Side-chain replacements in a minibinder against a peptidase MA-like protein

The target was a peptidase MA-like domain-containing protein from unclassified Desulfobacterales, possibly one domain of it: MTSIRLTWVFLIGLFVFYPGRPDVFYSAYADEPTLEKIPFSISTPKNIPGKKQEESPWTRLETRYTIIQFEKIEDLKKFDRKVDFSPSDFSLKSFLSETASQELEGKIRKKIDALYERVQEILDMLKKSEKKIAIQLYPDKKRLAQAYKKIFGAELNVRAWYLYEINTIFINIDDIDEGMLAHEMAHAIIDNYLTTRAPRAAAEILAVYVDTHLFKKTKNYGPSK

The starting minibinder had 63 residues: DDEEEEELQDKLREKLDKKDFSVFREFRKGLIKFAEENGSSGSEEDFEKFMEDFLDELEKKMK

Here is the predicted structure of the unmutated complex.
Amino acid sequence: MTSIRLTWVFLIGLFVFYPGRPDVFYSAYADEPTLEKIPFSISTPKNIPGKKQEESPWTRLETRYTIIQFEKIEDLKKFDRKVDFSPSDFSLKSFLSETASQELEGKIRKKIDALYERVQEILDMLKKSEKKIAIQLYPDKKRLAQAYKKIFGAELNVRAWYLYEINTIFINIDDIDEGMLAHEMAHAIIDNYLTTRAPRAAAEILAVYVDTHLFKKTKNYGPSK
Amino acid sequence: DDEEEEELQDKLREKLDKKDFSVFREFRKGLIKFAEENGSSGSEEDFEKFMEDFLDELEKKMK
């Protein structure tokens, strides 16, 4: 069980028994005040979605580092409003992109790619990944919970998670903010940077570090030489 | 056991939260090496040992 002093942690856990030593179920979802900051995606999937079957109604918006998947343009508009991140606050290469646009899609590409680069910077994990992170936008808590149940076979009240097997972040756009998205991006970046998948606890420690340092000045990050 | 692992994780989390950038950098280096040496996700016991060793080494350096 993870105890945290700086944030109210809604413990997300799957009670999983391993031979010789059972996995400890560390969380019960408190419905209130809600899952605010750091959902733990620690479940073992029971039904991994096939490689993104396109018979679904998902529309795709490709950025440099991600593929954003949404059903309706209104969902994309809400996603843009809920994620508040400005590349101009940091000297990020996405801020200098010639793809800046007043259109919704251009705005989102710049913002999301800048967020991704900020996470890479904090982690000092700048290795180029050939696989883009899919970000699947669910319009509400109910739809997100249904997706979770289909994949993991359990009902948990989660706000976001990362599924390694398909390199996909799942979010409820009613609840998302830039910190939660950065947290899940951190999981994806770590898993793509390391030669093997990090232990759950290690990855979560790093992802929490990203969240708590998202807006800190960059001179305190990265190798000193 | 689970209680010891949780205590180790809490200690590590606290050290990283001190804003001492060198602690984060050392933890990151150790994690990269751990992942390279253990292949497909090291066992939970292997990671617990890594955390113990890291905290022991950190405490020696921090006096």
């Amino acid at each position: 069980m993870t105890s945290i002093r700086l944030t109210w942690v809604f413990l997300i856990g799957l009670f999983v028994f391993y031979p010789g030593r059972p996995d400890v179920f560390y969380s019960a979802y408190a419905d209130e005040p809600t899952l605010e900051k750091i959902p733990f995606s620690i479940s073992t999937p029971k039904n991994i979605p096939g490689k993104k079957q396109e018979e679904s109604p998902w529309t795709r918006l490709e950025t440099r580092y991600t593929i954003i998947q949404f059903e309706k343009i209104e969902d994309l508009k809400k996603f843009d409003r809920k994620v508040d991140f400005s590349p101009s606050d940091f000297s990020l290469k996405s801020f200098l992109s010639e793809t800046a646009s007043q259109e919704l899609e251009g705005k989102i590409r710049k913002k999301i790619d800048a967020l991704y680069e900020r996470v890479q910077e904090i982690l000092d994990m700048l290795k180029k990944s050939e696989k883009k992170i899919a970000i699947q936008l669910y319009p509400d808590k109910k739809r997100l919970a249904q997706a979770y149940k289909k994949i993991f076979g359990a009902e948990l009240n989660v706000r976001a998670w990362y599924l390694y097997e398909i390199n996909t972040i799942f979010i409820n756009i009613d609840d998302i903010d830039e910190g939660m998205l950065a947290h899940e991006m951190a999981h994806a970046i770590i898993d793509n940077y390391l030669t093997t998948r990090a232990p759950r606890a290690a990855a979560e420690i790093l992802a929490v570090y990203v969240d708590t340092h998202l807006f800190k000045k960059t001179k305190n990050y990265g190798p000193s030489k | 056991d689970d209680e010891e692992e949780e205590e180790l994780q809490d200690k590590l989390r606290e050290k990283l939260d001190k804003k001492d950038f060198s602690v984060f950098r050392e933890f990151r280096k150790g994690l990269i090496k751990f992942a390279e040496e253990n292949g497909s996700s090291g066992s939970e016991e292997d990671f617990e040992k890594f955390m113990e060793d890291f905290l022991d080494e950190l405490e020696k350096k921090m006096k």

The site centred on the target's helical A201, A202, I205, L206 and Y209, flanked by L123, D124 and the stretch from Y193 to P199. The binder met it mainly through helix 2, with help from helices 1 and 3. All structures and binding effects described here were computed, not observed. Each design was made from, and compared with, the best so far, called the template.

1. Adding R25M and F47M was predicted to make binding much weaker. The binder's F47 had rested against the target's P199, A201 and A202, while R25 only grazed G222 to S224. The variant could not be placed reliably, and neither replacement could be blamed individually.

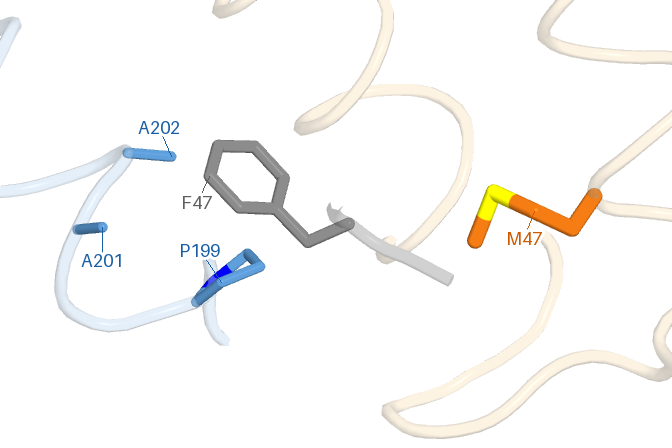
F47M near target P199, A201 and A202, overlaid on the template's pose, with the old side chain gray, the new one orange and target residues blue. Only one of the repeated predictions is pictured each time, with dashes for its possible hydrogen bonds; only those that persist from model to model count as bonds in the text.

2. With R25Y and F27L, the modelled interaction was undermined. In helix 2, F27 had covered the target's I205 and L206, and a smaller leucine may have covered them less well. However, the variant's position was uncertain, and tyrosine at the peripheral position 25 could also have been responsible.

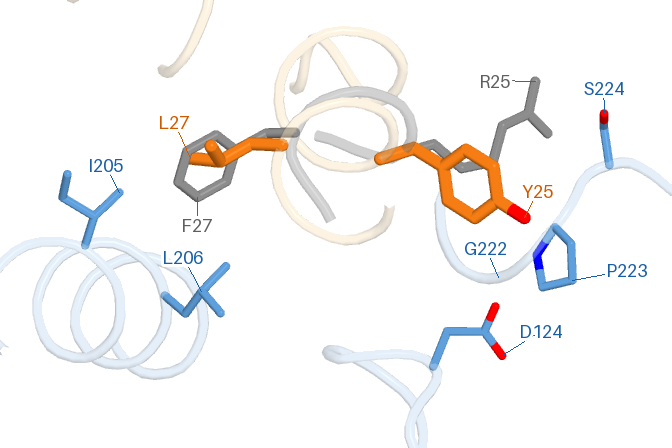
R25Y and F27L overlaid on the template's pose, near target D124, I205, L206 and G222 to S224.

3. R28Q was evaluated alone and was predicted to hurt binding. The binder's R28 had hydrogen-bonded to the target's Y193 and to the backbone of L123 and D124. Glutamine is shorter and uncharged, so it may not have sustained a network this template relied on, although no dependable model of its contacts emerged.

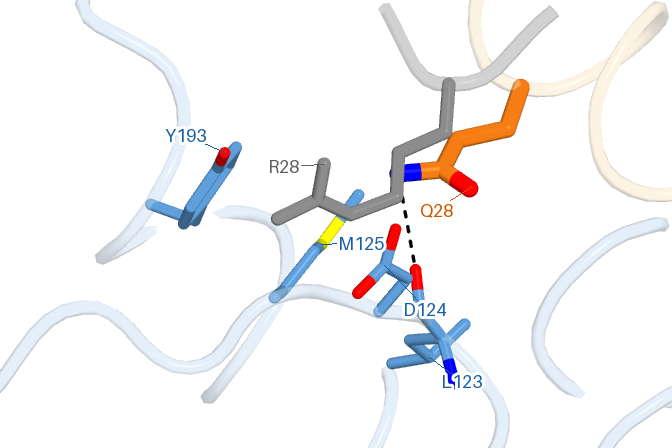
R28Q with target L123, D124, M125 and Y193.

4. Predicted binding deteriorated after S40G. This loop serine had only brushed the target's T196, and the variant had no well-defined placement. Glycine may have loosened the binder's loop, but the contacts did not explain the loss.

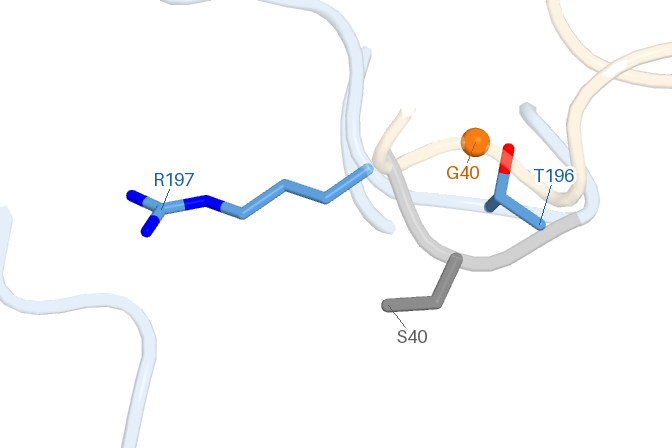
S40G overlaid on the template's pose, near target T196 and R197.

5. The D10S and D17G variant was expected to bind less tightly than the template. Neither aspartate, both in helix 1, had made steady contact with the target, and the new complex was unresolved. Glycine tends to destabilize helices, which offered one possible cause.

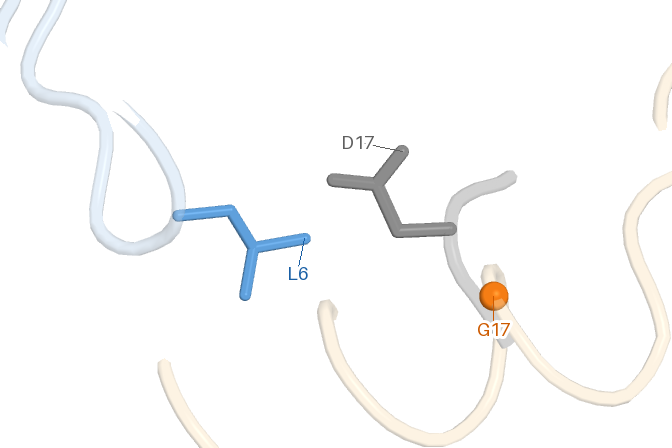
D17G overlaid on the template's pose, with target L6.

6. Adding A35I was predicted to make binding much tighter. In helix 2, A35 had touched the target's L194 and formed a backbone hydrogen bond to T196. Isoleucine instead lay against A198 and P199, as the binder moved and its F34 left P199. The larger hydrophobic side chain probably fitted this nonpolar part of the target's loop better. This design became the template.

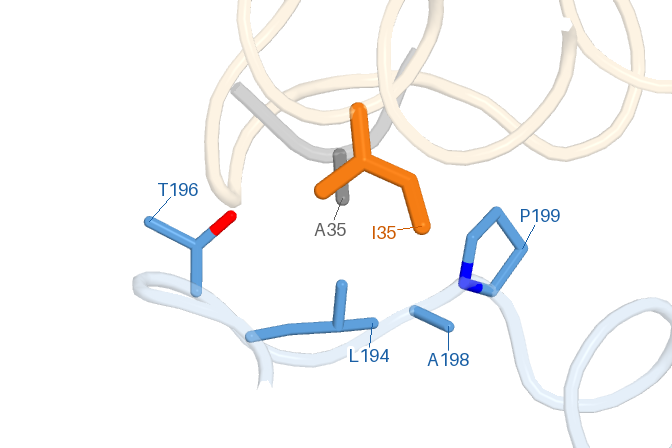
A35I with target L194, T196, A198 and P199.

7. With L16N and I35R, the computed interaction was severely undermined. The binder's L16 had leaned on the target's Y209, and I35 on A198 and P199. Both replacements put polar groups where hydrophobic contacts had been, so either could have caused the loss. No trustworthy arrangement was found for the variant.

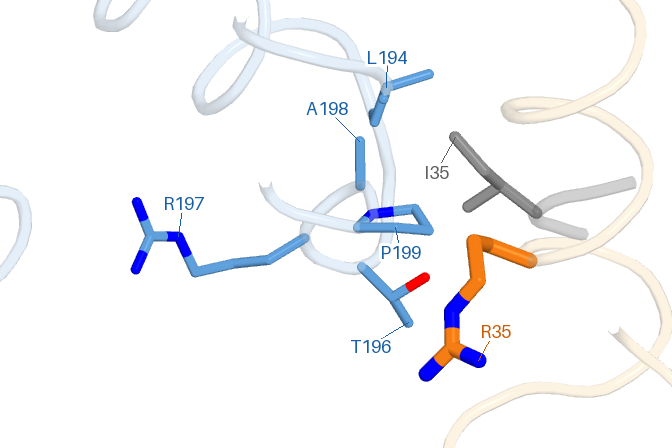
I35R overlaid on the template's pose, near target L194 and T196 to P199.

8. L16I was evaluated next and was predicted to hurt binding greatly. Where leucine in helix 1 had sat against the target's Y209, isoleucine only skimmed Y209 and H213, and the binder changed position. The two side chains are the same size but branch differently, suggesting that shape mattered here.

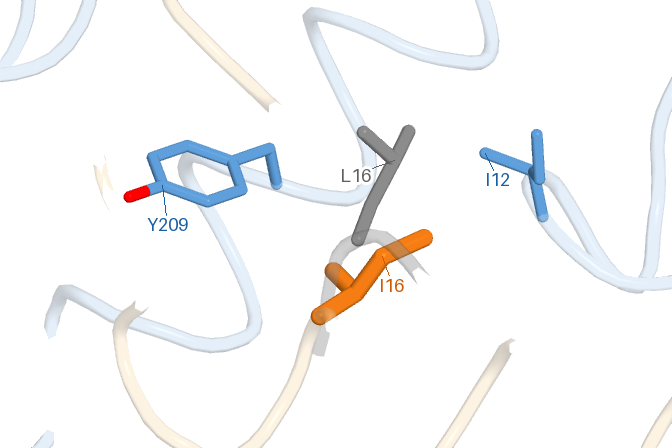
L16I with target I12 and Y209, the template overlaid on the new pose.

9. Modelled binding deteriorated sharply after F27V and G39H, and the variant could not be positioned with confidence. Valine offered far less surface than the binder's F27 to the target's I205 and L206. Histidine added bulk to a loop where G39 had just reached the target's T196. Both designs that shrank F27 had now lost ground, but each carried a second replacement.

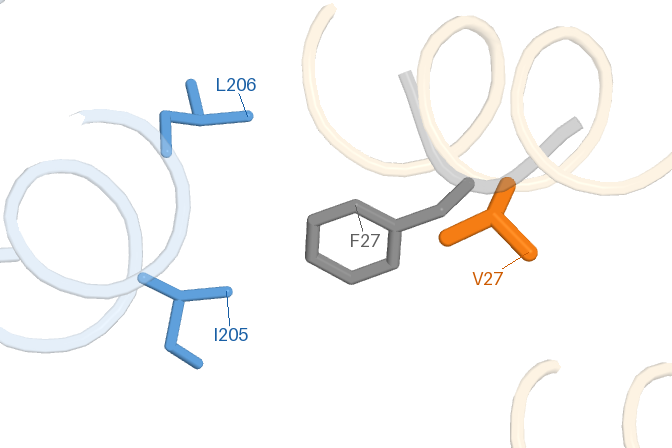
F27V overlaid on the template's pose, near target I205 and L206.

10. The L16M variant was expected to bind much less tightly than the template. Methionine made only glancing contact with the target's Y209 and H213, the binder shifted, and its F47 lost contact with A201. As with isoleucine, hydrophobicity was not enough, and leucine's particular fit against Y209 seemed to be what counted.

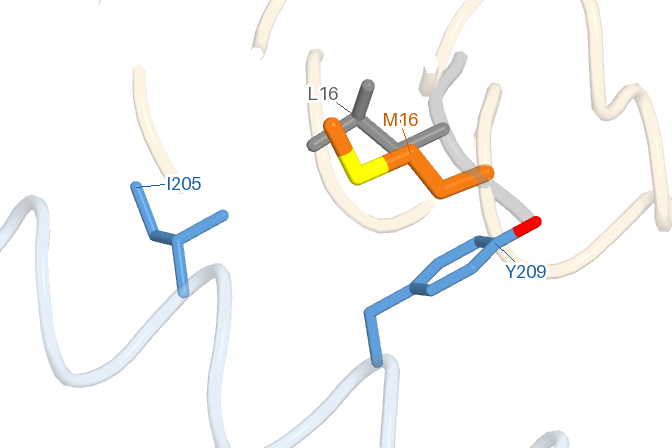
L16M with target I205 and Y209, the template overlaid on the new pose.

11. Adding L12F and E44R was predicted to make binding much weaker. The binder's L12 had lightly touched the target's I205, and E44 in helix 3 had no steady partner. Phenylalanine may have crowded the interface, or arginine may have been repelled by the target's nearby R200. Without a reliable complex, both ideas remained conjecture.

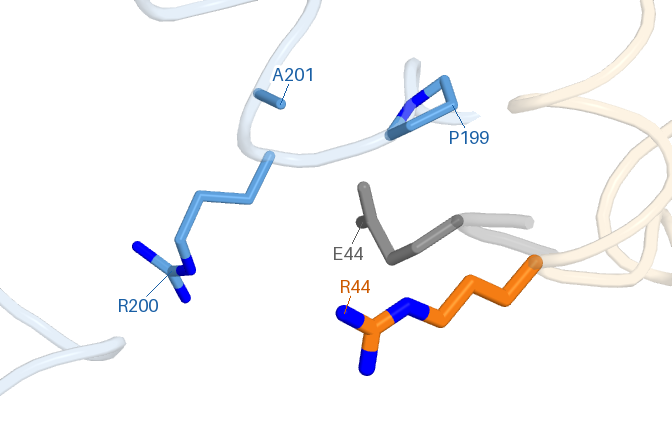
E44R overlaid on the template's pose, near target P199, R200 and A201.

12. With R13L and F47V, the predicted interaction was reinforced. In helix 1, R13 had made only marginal contact with the target's I205 and V208, whereas leucine settled against both and against Y209, a plausible match for this hydrophobic surface. In helix 3, valine kept phenylalanine's contacts with A201 and A202 and exchanged I205 for P199. As the binder repositioned, its E5 formed a salt bridge with the target's R200, its L12 engaged I205 and its F24 reached I122, while its R28 lost the hydrogen bond to Y193. The replacements could not be credited separately, and both entered the template.

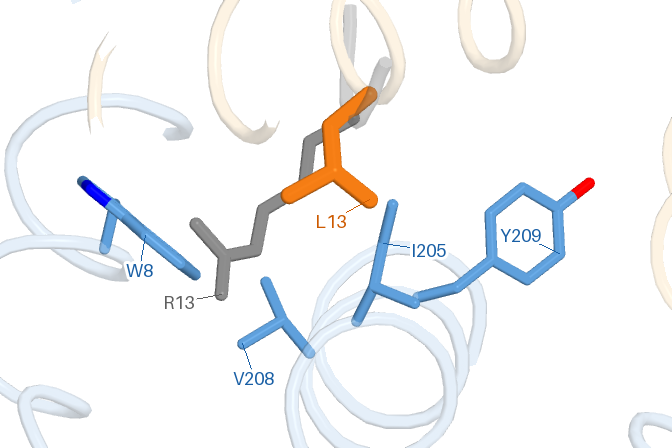
R13L with target W8, I205, V208 and Y209, the previous template overlaid on the new pose.

13. R28Q was evaluated again, on the updated template, and was predicted neither to help nor to hurt binding. Glutamine gave up arginine's salt bridge and other contacts with the target's D124, but kept the hydrogen bond to the L123 backbone and the contact with L206. The binder shifted, its R25 bonded to the backbone of the target's I122, its I35 traded A198 for L194, and its E36 left L194. The contrast with design 3 suggested that the intervening replacements had made arginine less necessary. The template kept R28.

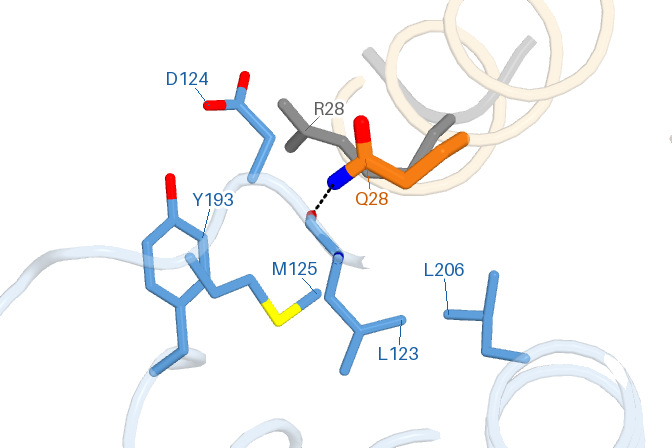
R28Q with target L123, D124, M125, Y193 and L206.

14. Computed binding remained comparable after E14D. Neither acidic side chain at this helix 1 position held a steady contact with the target, which probably explained the tolerance. The binder's I35 lost contact with the target's A198 at no evident cost, and the template kept E14.

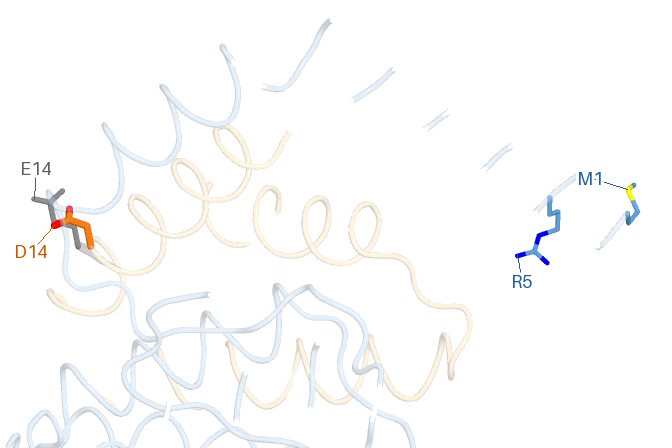
E14D with target M1 and R5.

15. The I32V and G42V variant was expected to bind more tightly than the template. In helix 2, V32 kept isoleucine's contact with the target's L194 but released M125. In the binder's loop, V42 lay against P199, which glycine had scarcely reached. The binder's E36 also gained hydrogen bonds to the backbone and side chain of the target's T195. Fuller coverage of this target loop may have explained the gain, although neither replacement was tested alone. Both were kept.

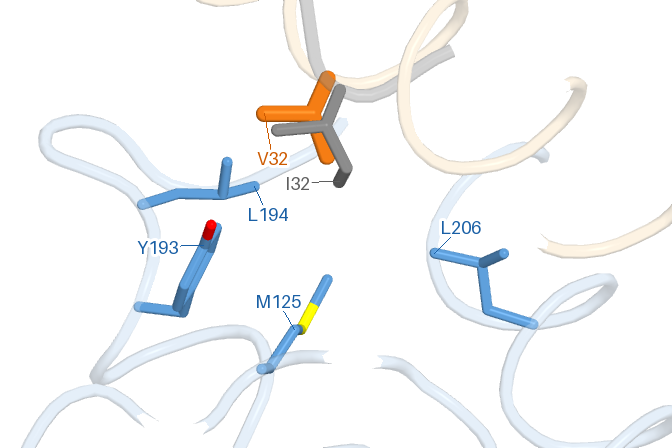
I32V with target M125, Y193, L194 and L206.

Design 15 was the best overall. It carried R13L, I32V, A35I, G42V and F47V, had a confidently modelled interface, and was predicted to bind much more tightly than the starting binder.

Its sequence was: DDEEEEELQDKLLEKLDKKDFSVFREFRKGLVKFIEENGSSVSEEDVEKFMEDFLDELEKKMK

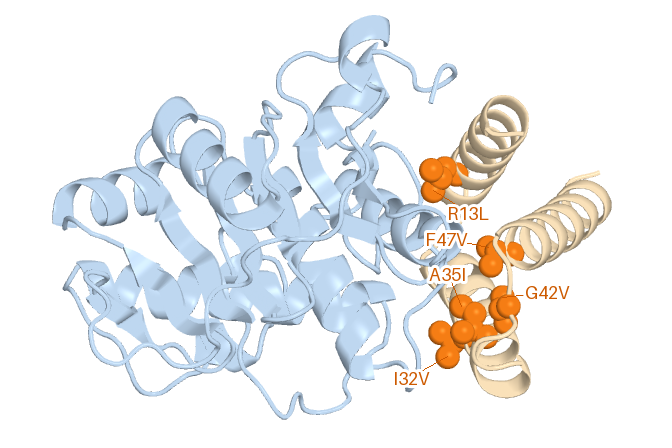
The final complex, with the target pale blue, the binder pale orange and side chains that differ from the start as orange spheres.

The predictions favored well-fitted hydrophobic side chains over two parts of the target. The helical face at I205, L206, V208 and Y209 was covered by the binder's L12, L13, L16, F21, F24, F27 and L31, with a clear preference for leucine over isoleucine or methionine at position 16. The surface from L194 to A202 suited branched aliphatic residues: isoleucine at binder position 35, the only gain traced to a single replacement, and valines at 32, 42 and 47, each introduced as part of a pair.

Polar contacts bordered these surfaces, pairing binder E5 with target R200, E36 with T195, and R28 with L123 and D124. Glutamine could stand in at position 28 only in the later template. The predictions argued against replacing L16 or putting glycine at position 40. On the less direct evidence of paired replacements, they also discouraged shrinking F27, enlarging L12, and placing arginine at 35 or 44.